# Shaping a minibinder against a DUF3836 domain

A tyrosine on one strand of the target, a DUF3836 domain-containing protein from Bacteroidia, meets the starting minibinder in two ways: its backbone pairs with a binder strand, and a binder helix packs against it. All structures and binding effects here are predicted by computer, not measured in a lab.

Target: MKTLMITLAMFFFMNVVKGQGFTTDFAVTDNDTIFCKTLTVGHKYVTCKKDDGAKIKIKKVDLLKYACDGRLWEKMPVIDETTGKVQYAMLEMIAYKNGTAIYKENRYSLKEDNYQAWYHHYNVNDNMISQKLTQR

Starting binder (76 residues): DFYVSESMTAKQFVKVLMKLAEKIKKKNPAAGEPALEVIKDFEKTFVDDDDDDDVTIDEKDINFFAKRAKKVKKLQ

Modelled complex:
Amino acid sequence: MKTLMITLAMFFFMNVVKGQGFTTDFAVTDNDTIFCKTLTVGHKYVTCKKDDGAKIKIKKVDLLKYACDGRLWEKMPVIDETTGKVQYAMLEMIAYKNGTAIYKENRYSLKEDNYQAWYHHYNVNDNMISQKLTQR
Amino acid sequence: DFYVSESMTAKQFVKVLMKLAEKIKKKNPAAGEPALEVIKDFEKTFVDDDDDDDVTIDEKDINFFAKRAKKVKKLQ
């Protein structure tokens, strides 16, 4: 059980402890959990504005997860279908049930000229990278 | 086929856009050069000269690409 599984368990615990925690924006790195009055998401950084007005910029590449406006993103392993290699992406967690976490990946297809969403299913209890893609 | 997604890094995303712009430039040079300039400006936004870290794209970046893809189709 490595850092990824511990991070997932902490995330699910915070979601189950419903309430003020999900109305609060935050950012998590390897070293820190930073709670924010407002988290603003940019291209390369997120900016955390504290209650006292202080601003902290955090590189998006350093994030394990972040919460903004009641939505949560987490760095998740994704298998590149072309190479078979694991790549990490910031995906939105949209559901947790029965030990399975579901993360949304937004896509755009030139051929179909439309937006697509792929849903990744991860089994939290088995300590393995599990990807089941469903398209809606 | 060409697609972009949130599993792509910014560098991968720029590569897809550059390939698309080169195809436009080959068929219609007057449209291709402006497309390349926009993509180069976008690349500067995502990739600093001093930063080797490769951040993944998000929903806003997907929307940027979708807008550009539609403009490209209108030029063909």

Each variant is built on the best design so far and compared with it.

## The strand and its polar neighbours

We begin with Ser5→Glu + Gln12→Thr + Asn63→Leu. The original residues hydrogen-bond to the target's Glu105, Gln87 and Tyr115, respectively. This variant is expected to be a much weaker binder and has no reliable pose. A carboxylate beside Glu105 could be repelled, though any of the swaps may contribute.

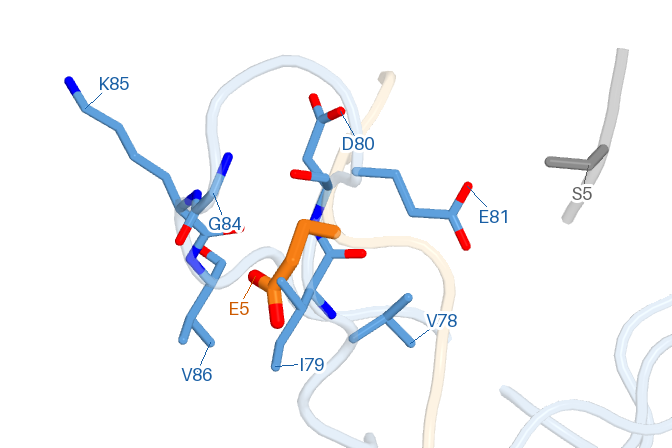
Ser5→Glu laid onto the earlier pose near target Val78, Asp80 and Glu81, with the old side chain gray, the new one orange and target residues blue. Here and below, any dashes link polar atoms that lie close in one sampled model; the text counts only contacts that most of the models share.

In Asp1→Arg + Asp58→Asn, one aspartate lies against target Lys111 and the other forms a salt bridge with target Lys60. The result ranks far worse, and its placement is uncertain. Both swaps remove negative charge beside a lysine, a plausible cost.

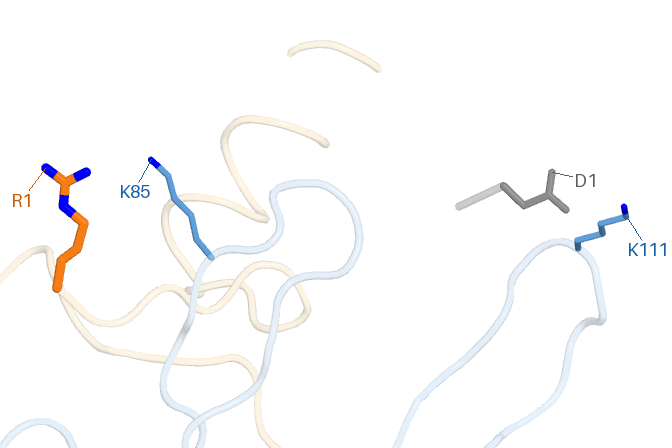
Asp1→Arg overlaid on the earlier pose, with target Lys85 and Lys111.

Asp48→Ser + Glu59→Gln changes the acids that pair with the target's Lys44 and Arg71. It is a poorer predicted binder. Ser48 only grazes Lys44, while Gln59 hydrogen-bonds to target Asn106. Elsewhere, binder Asp1 gains a bond to target Ser109 and binder Lys73 loses its bridge to target Asp113. The new hydrogen bonds apparently cannot replace the charge pairs.

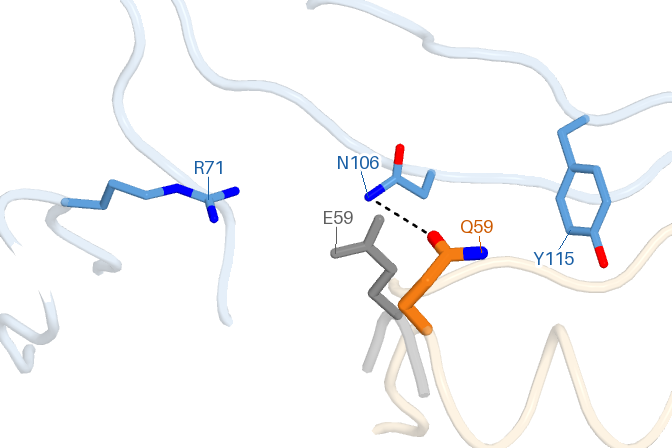
Glu59→Gln with target Arg71, Asn106 and Tyr115.

## The faces against Tyr108 and His43

Gln12→Ala + Phe65→Lys + Ala66→Val alters the partner of target Gln87 and two helix 3 residues resting on target Tyr108. Predicted binding is much weaker, with no dependable pose. Putting a charge in place of a packed aromatic ring is one possible cause.

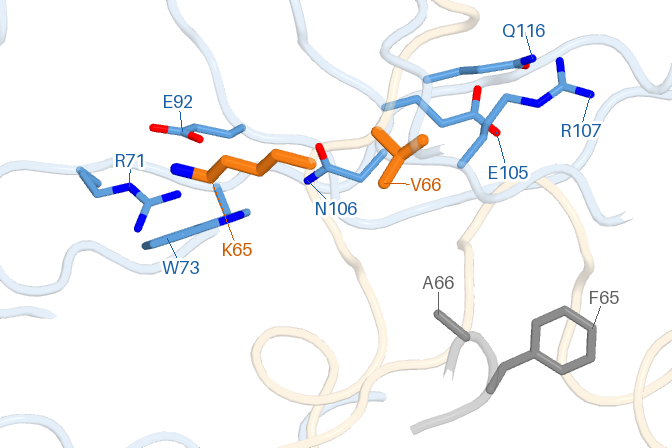
Phe65→Lys + Ala66→Val overlaid on the earlier pose, near target Arg71, Trp73 and Arg107.

Tyr3→Leu + Ser5→Gln + Ser7→His covers the strand and following loop, where the tyrosine packs on target Arg107 and both serines bond to target Glu105. It ranks far worse and cannot be placed with confidence. Small hydroxyl side chains may fit around that glutamate better than longer polar ones.

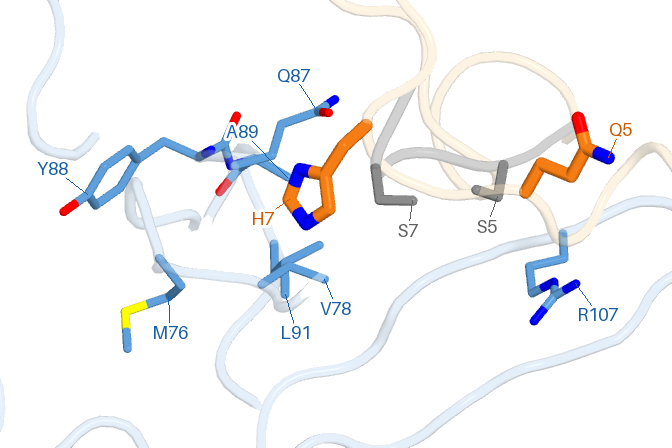
Ser5→Gln + Ser7→His overlaid on the earlier pose, near target Gln87, Ala89 and Arg107.

Next comes Ser7→Asn + Asn63→Tyr + Ala66→Ile, at residues touching the target's Glu105, Tyr115 and Tyr108, respectively. A much weaker binder is expected, and the pose is unresolved. Every swap adds bulk, so crowding is a reasonable guess.

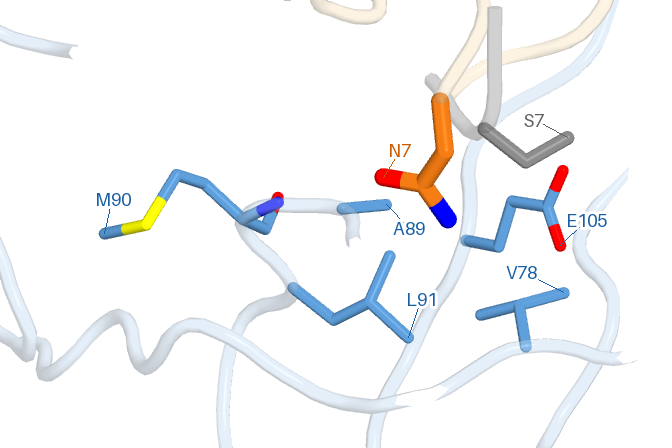
Ser7→Asn overlaid on the earlier pose, with target Val78, Ala89 and Glu105.

Phe46→Tyr + Ile62→Ser + Phe65→Ala replaces side chains packed on the target's His43, Tyr115 and Tyr108, respectively. The variant ranks far worse, without a trustworthy pose. Stripping hydrophobic surface from helix 3 could harm both the interface and the binder's fold.

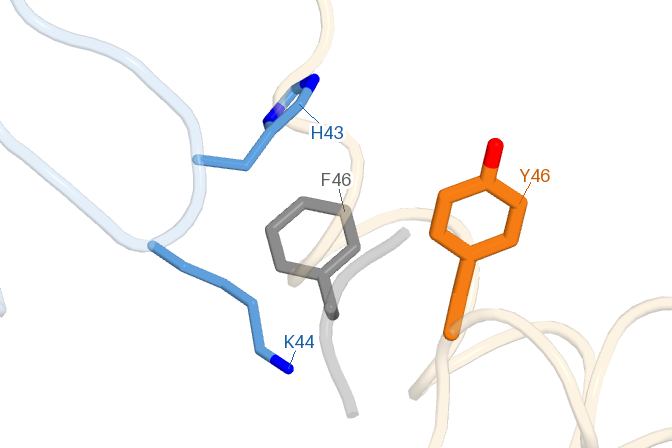
Phe46→Tyr overlaid on the earlier pose, beside target His43 and Lys44.

## The acidic loop and the start of helix 3

Still on the starting design, Asp54→Gln + Val55→Leu edits a loop where the aspartate brushes target Val61 and the valine packs on target Lys60 and Val61. This is a better predicted binder and becomes the best design so far. Gln54 stays peripheral, but Leu55 also reaches target Lys44, and binder Asp51 now meets Val61. Leucine's extra reach probably helps, although it is not tested alone.

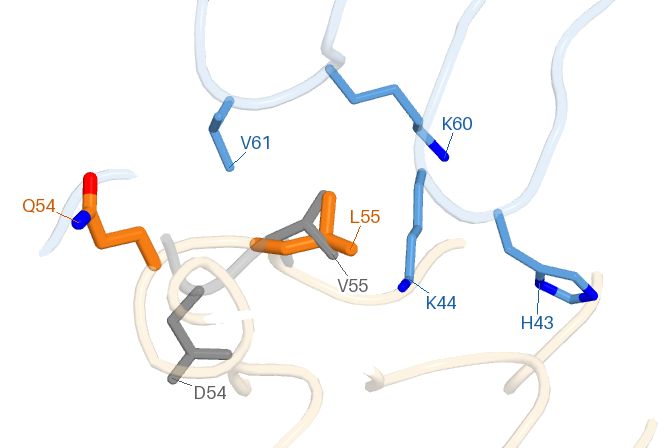
Asp54→Gln + Val55→Leu with target His43, Lys44, Lys60 and Val61.

Ile62→Met + Asn63→Pro changes an isoleucine packed on target Arg107 and Tyr115, and the asparagine bonded to Tyr115. It ranks far worse. The binder adopts a different pose, with Met62 on target Met14 and Pro63 making no lasting contact. The original site may depend on isoleucine's branched shape.

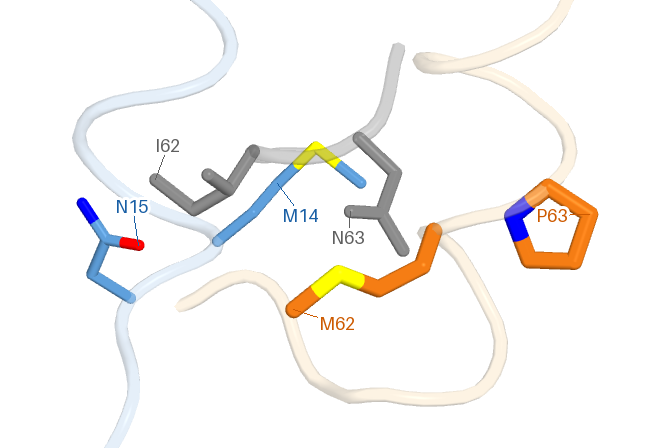
Ile62→Met + Asn63→Pro near target Met14 and Asn15, with the old binder laid onto the new pose.

In Phe2→Gln + Gln54→Lys + Asn63→Pro, the old residues respectively pair backbones with target Leu110, skim target Val61 and bond to target Tyr115. The variant is expected to be a stronger binder, and all three swaps carry forward. Gln2 keeps both the backbone bond and the packing, so a ring is unnecessary there. Lys54 and Pro63 make only glancing contact. Binder Val4 gains packing on target Tyr108 as binder Phe65 loses it, and binder Asp61 regains a bond to target His43.

The contacts don't clearly explain the gain. Since proline is tolerated here, suspicion for the previous result shifts toward Met62.

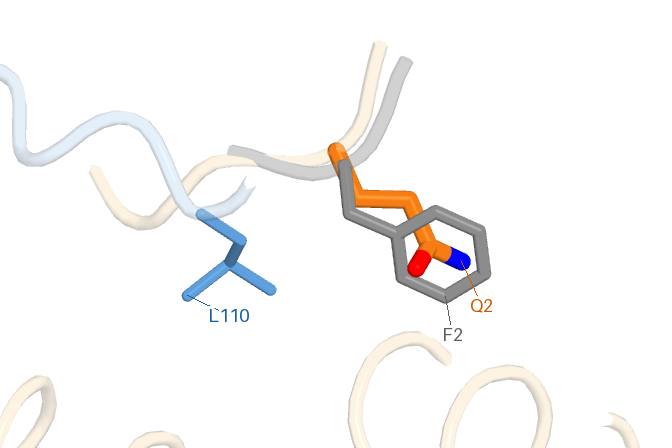
Phe2→Gln beside target Leu110, with the old binder laid onto the new pose.

Phe46→Tyr + Leu55→Val alters the ring on target His43 and the leucine spanning target Lys44, Lys60 and Val61. It is a far poorer predicted binder, with no settled pose. The starting design held a pose with Val55, which casts suspicion on the added hydroxyl at 46, though lost leucine packing may matter too.

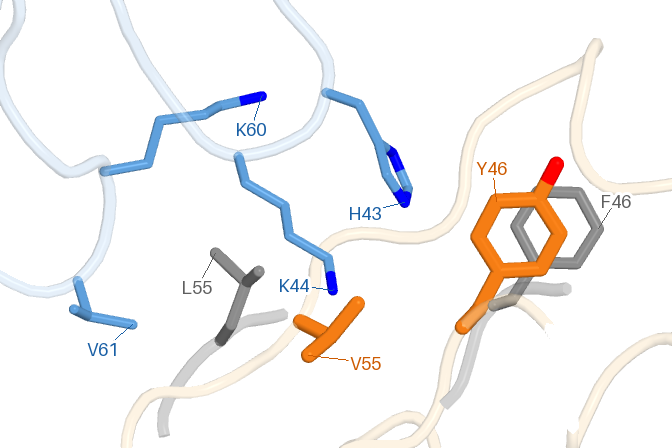
Phe46→Tyr + Leu55→Val overlaid on the earlier pose, with target His43, Lys44, Lys60 and Val61.

## Around Arg107 and Tyr115

Tyr3→Phe + Thr45→Lys + Pro63→Asp starts from a tyrosine that now bonds to target Glu81, a threonine with no stable contact and a proline grazing target Tyr115. The combination ranks far worse. Phe3 packs on target Arg107, Ser109 and Gln116 but has no hydroxyl for Glu81. Lys45 brushes target Lys44, and Asp63 bonds to Tyr115. Binder Glu59 loses its bridge to target Arg71, and binder Lys70 leaves target Tyr108. These losses seem to outweigh the gains.

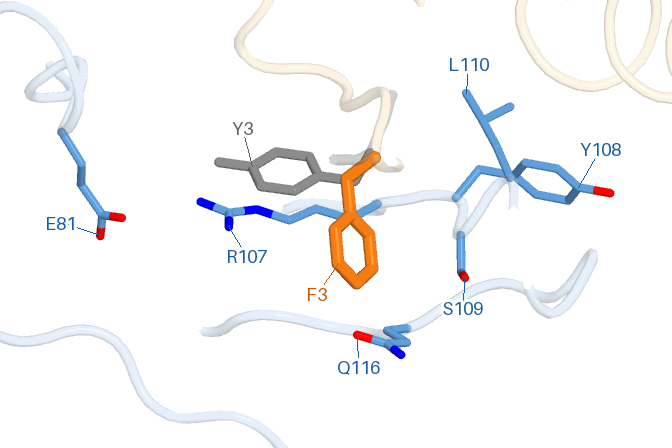
Tyr3→Phe with target Glu81, Arg107, Ser109 and Gln116.

With Lys60→Ser + Ile62→Met, the binder's lysine bonds to the backbone of target Val41, and its isoleucine packs on target Asn106 and Tyr115. Much weaker binding is predicted, and no convincing pose emerges. Serine is probably too short to reach Val41, and Met62 again accompanies a steep drop.

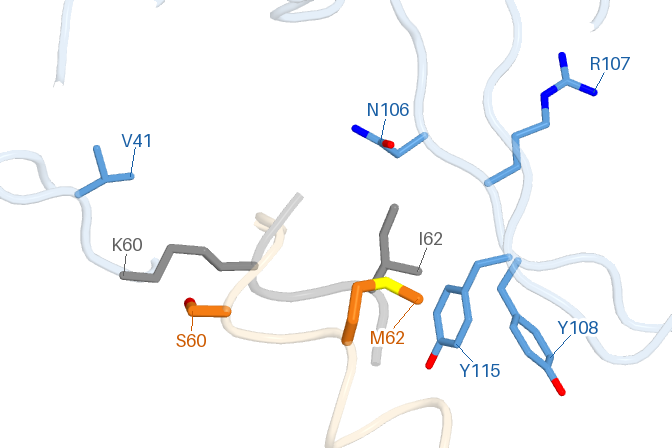
Lys60→Ser + Ile62→Met overlaid on the earlier pose, with target Val41, Asn106 and Tyr115.

Asp1→Ala + Tyr3→Trp + Phe46→Leu changes the hydrogen-bond partners of target Ser109 and Glu81, plus the ring on target His43. It ranks far worse, leaving the placement unclear. Alanine cannot make a side-chain hydrogen bond, and the other swaps reshape aromatic contacts, so there are several possible causes.

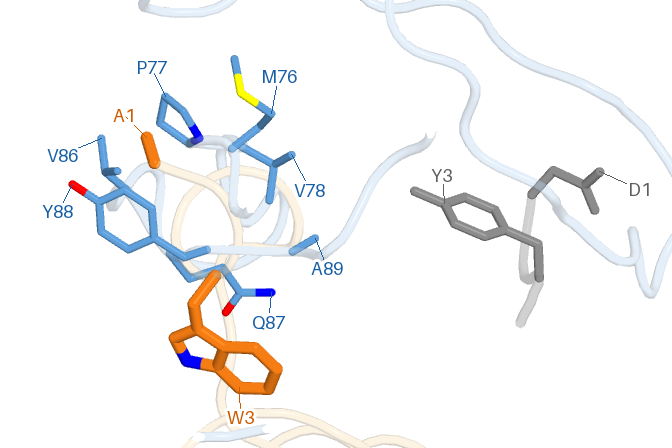
Asp1→Ala + Tyr3→Trp overlaid on the earlier pose, near target Val78, Gln87 and Tyr88.

## Helix 3 and its supporting contacts

Asp52→Ala + Ala66→Val pairs a loop residue lacking steady target contact with the alanine on target Tyr108. This is expected to be a much weaker binder, and its pose is unreliable. Valine may crowd the tyrosine and suits a helix less well, consistent with the earlier valine and isoleucine variants.

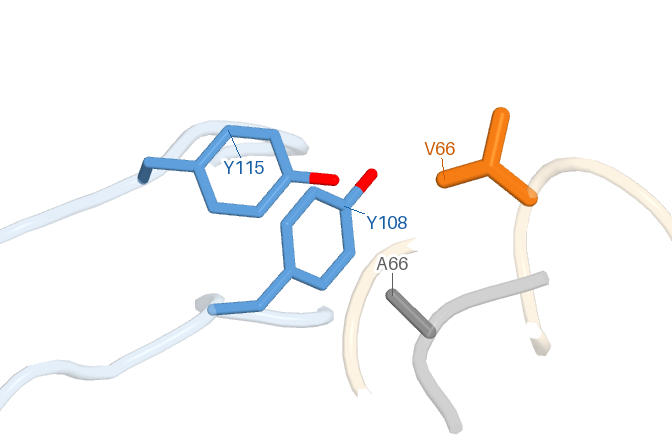
Ala66→Val overlaid on the earlier pose, beside target Tyr108 and Tyr115.

Tyr3→Thr + Asp61→Met replaces the residues bonded to target Glu81 and His43. The variant ranks far worse and finds no clear pose. Threonine lacks tyrosine's reach and its ring for target Arg107, while methionine is a poor hydrogen-bond partner; either could be responsible.

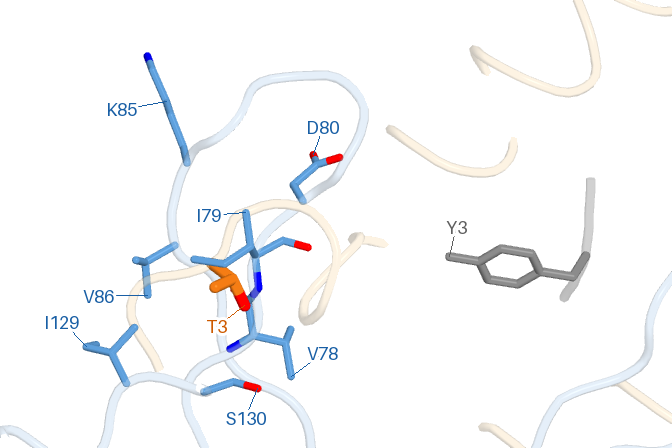
Tyr3→Thr overlaid on the earlier pose, near target Val78, Asp80 and Lys85.

Asp51→Arg + Ala66→Met + Lys70→Met involves a loop aspartate that now has no persistent contact, and two residues packed on target Tyr108. It is a far poorer predicted binder, again without a credible pose. Limited room at 66 would fit every larger residue tried there, although none is tested alone.

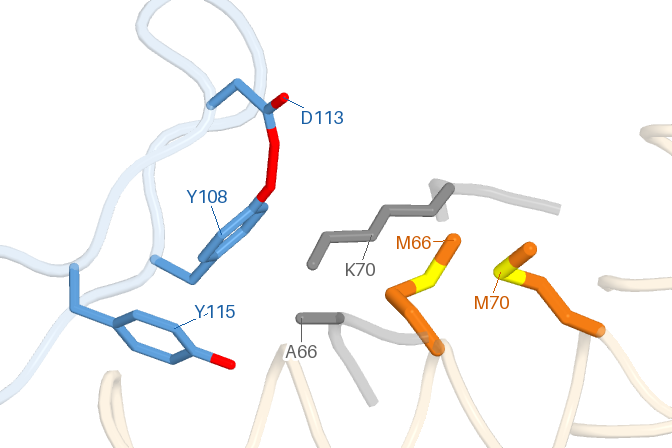
Ala66→Met + Lys70→Met overlaid on the earlier pose, with target Tyr108, Asp113 and Tyr115.

## What this surface asks of a binder

The best design overall carries Phe2→Gln + Asp54→Lys + Val55→Leu + Asn63→Pro. It ranks far better than the start, and its interface is predicted with confidence.

Final binder: DQYVSESMTAKQFVKVLMKLAEKIKKKNPAAGEPALEVIKDFEKTFVDDDDDDKLTIDEKDIPFFAKRAKKVKKLQ

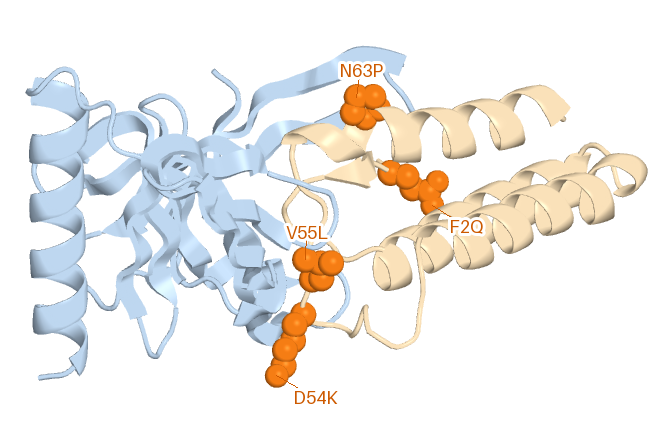
The final complex, with the target pale blue, the binder pale orange and side chains that differ from the start as orange spheres.

The predictions favor backbone pairing from binder positions 2, 4 and 6 to the target's Leu110, Tyr108 and Asn106. Around that strand, they favor a tyrosine at 3 for target Glu81 and Arg107, small serines at 5 and 7 for target Glu105, and a glutamine at 12 for target Asp80 and Gln87.

For packing, the preferred binder residues are Phe46 on target His43, Leu55 across target Lys44, Lys60 and Val61, Ile62 on target Tyr115, and little Ala66 on target Tyr108. Binder acids at 48, 58 and 59 complement the target's Lys44, Lys60 and Arg71, while binder Asp61 bonds to target His43 and binder Lys60 to the backbone of target Val41.

Binder positions 2, 54 and 63 show some latitude. Because swaps always come in groups, the individual preferences remain inferences, but the predictions argue against neutralizing the paired acids, replacing Tyr3 or Phe46, putting methionine at 62, or adding bulk at 5, 7 and 66.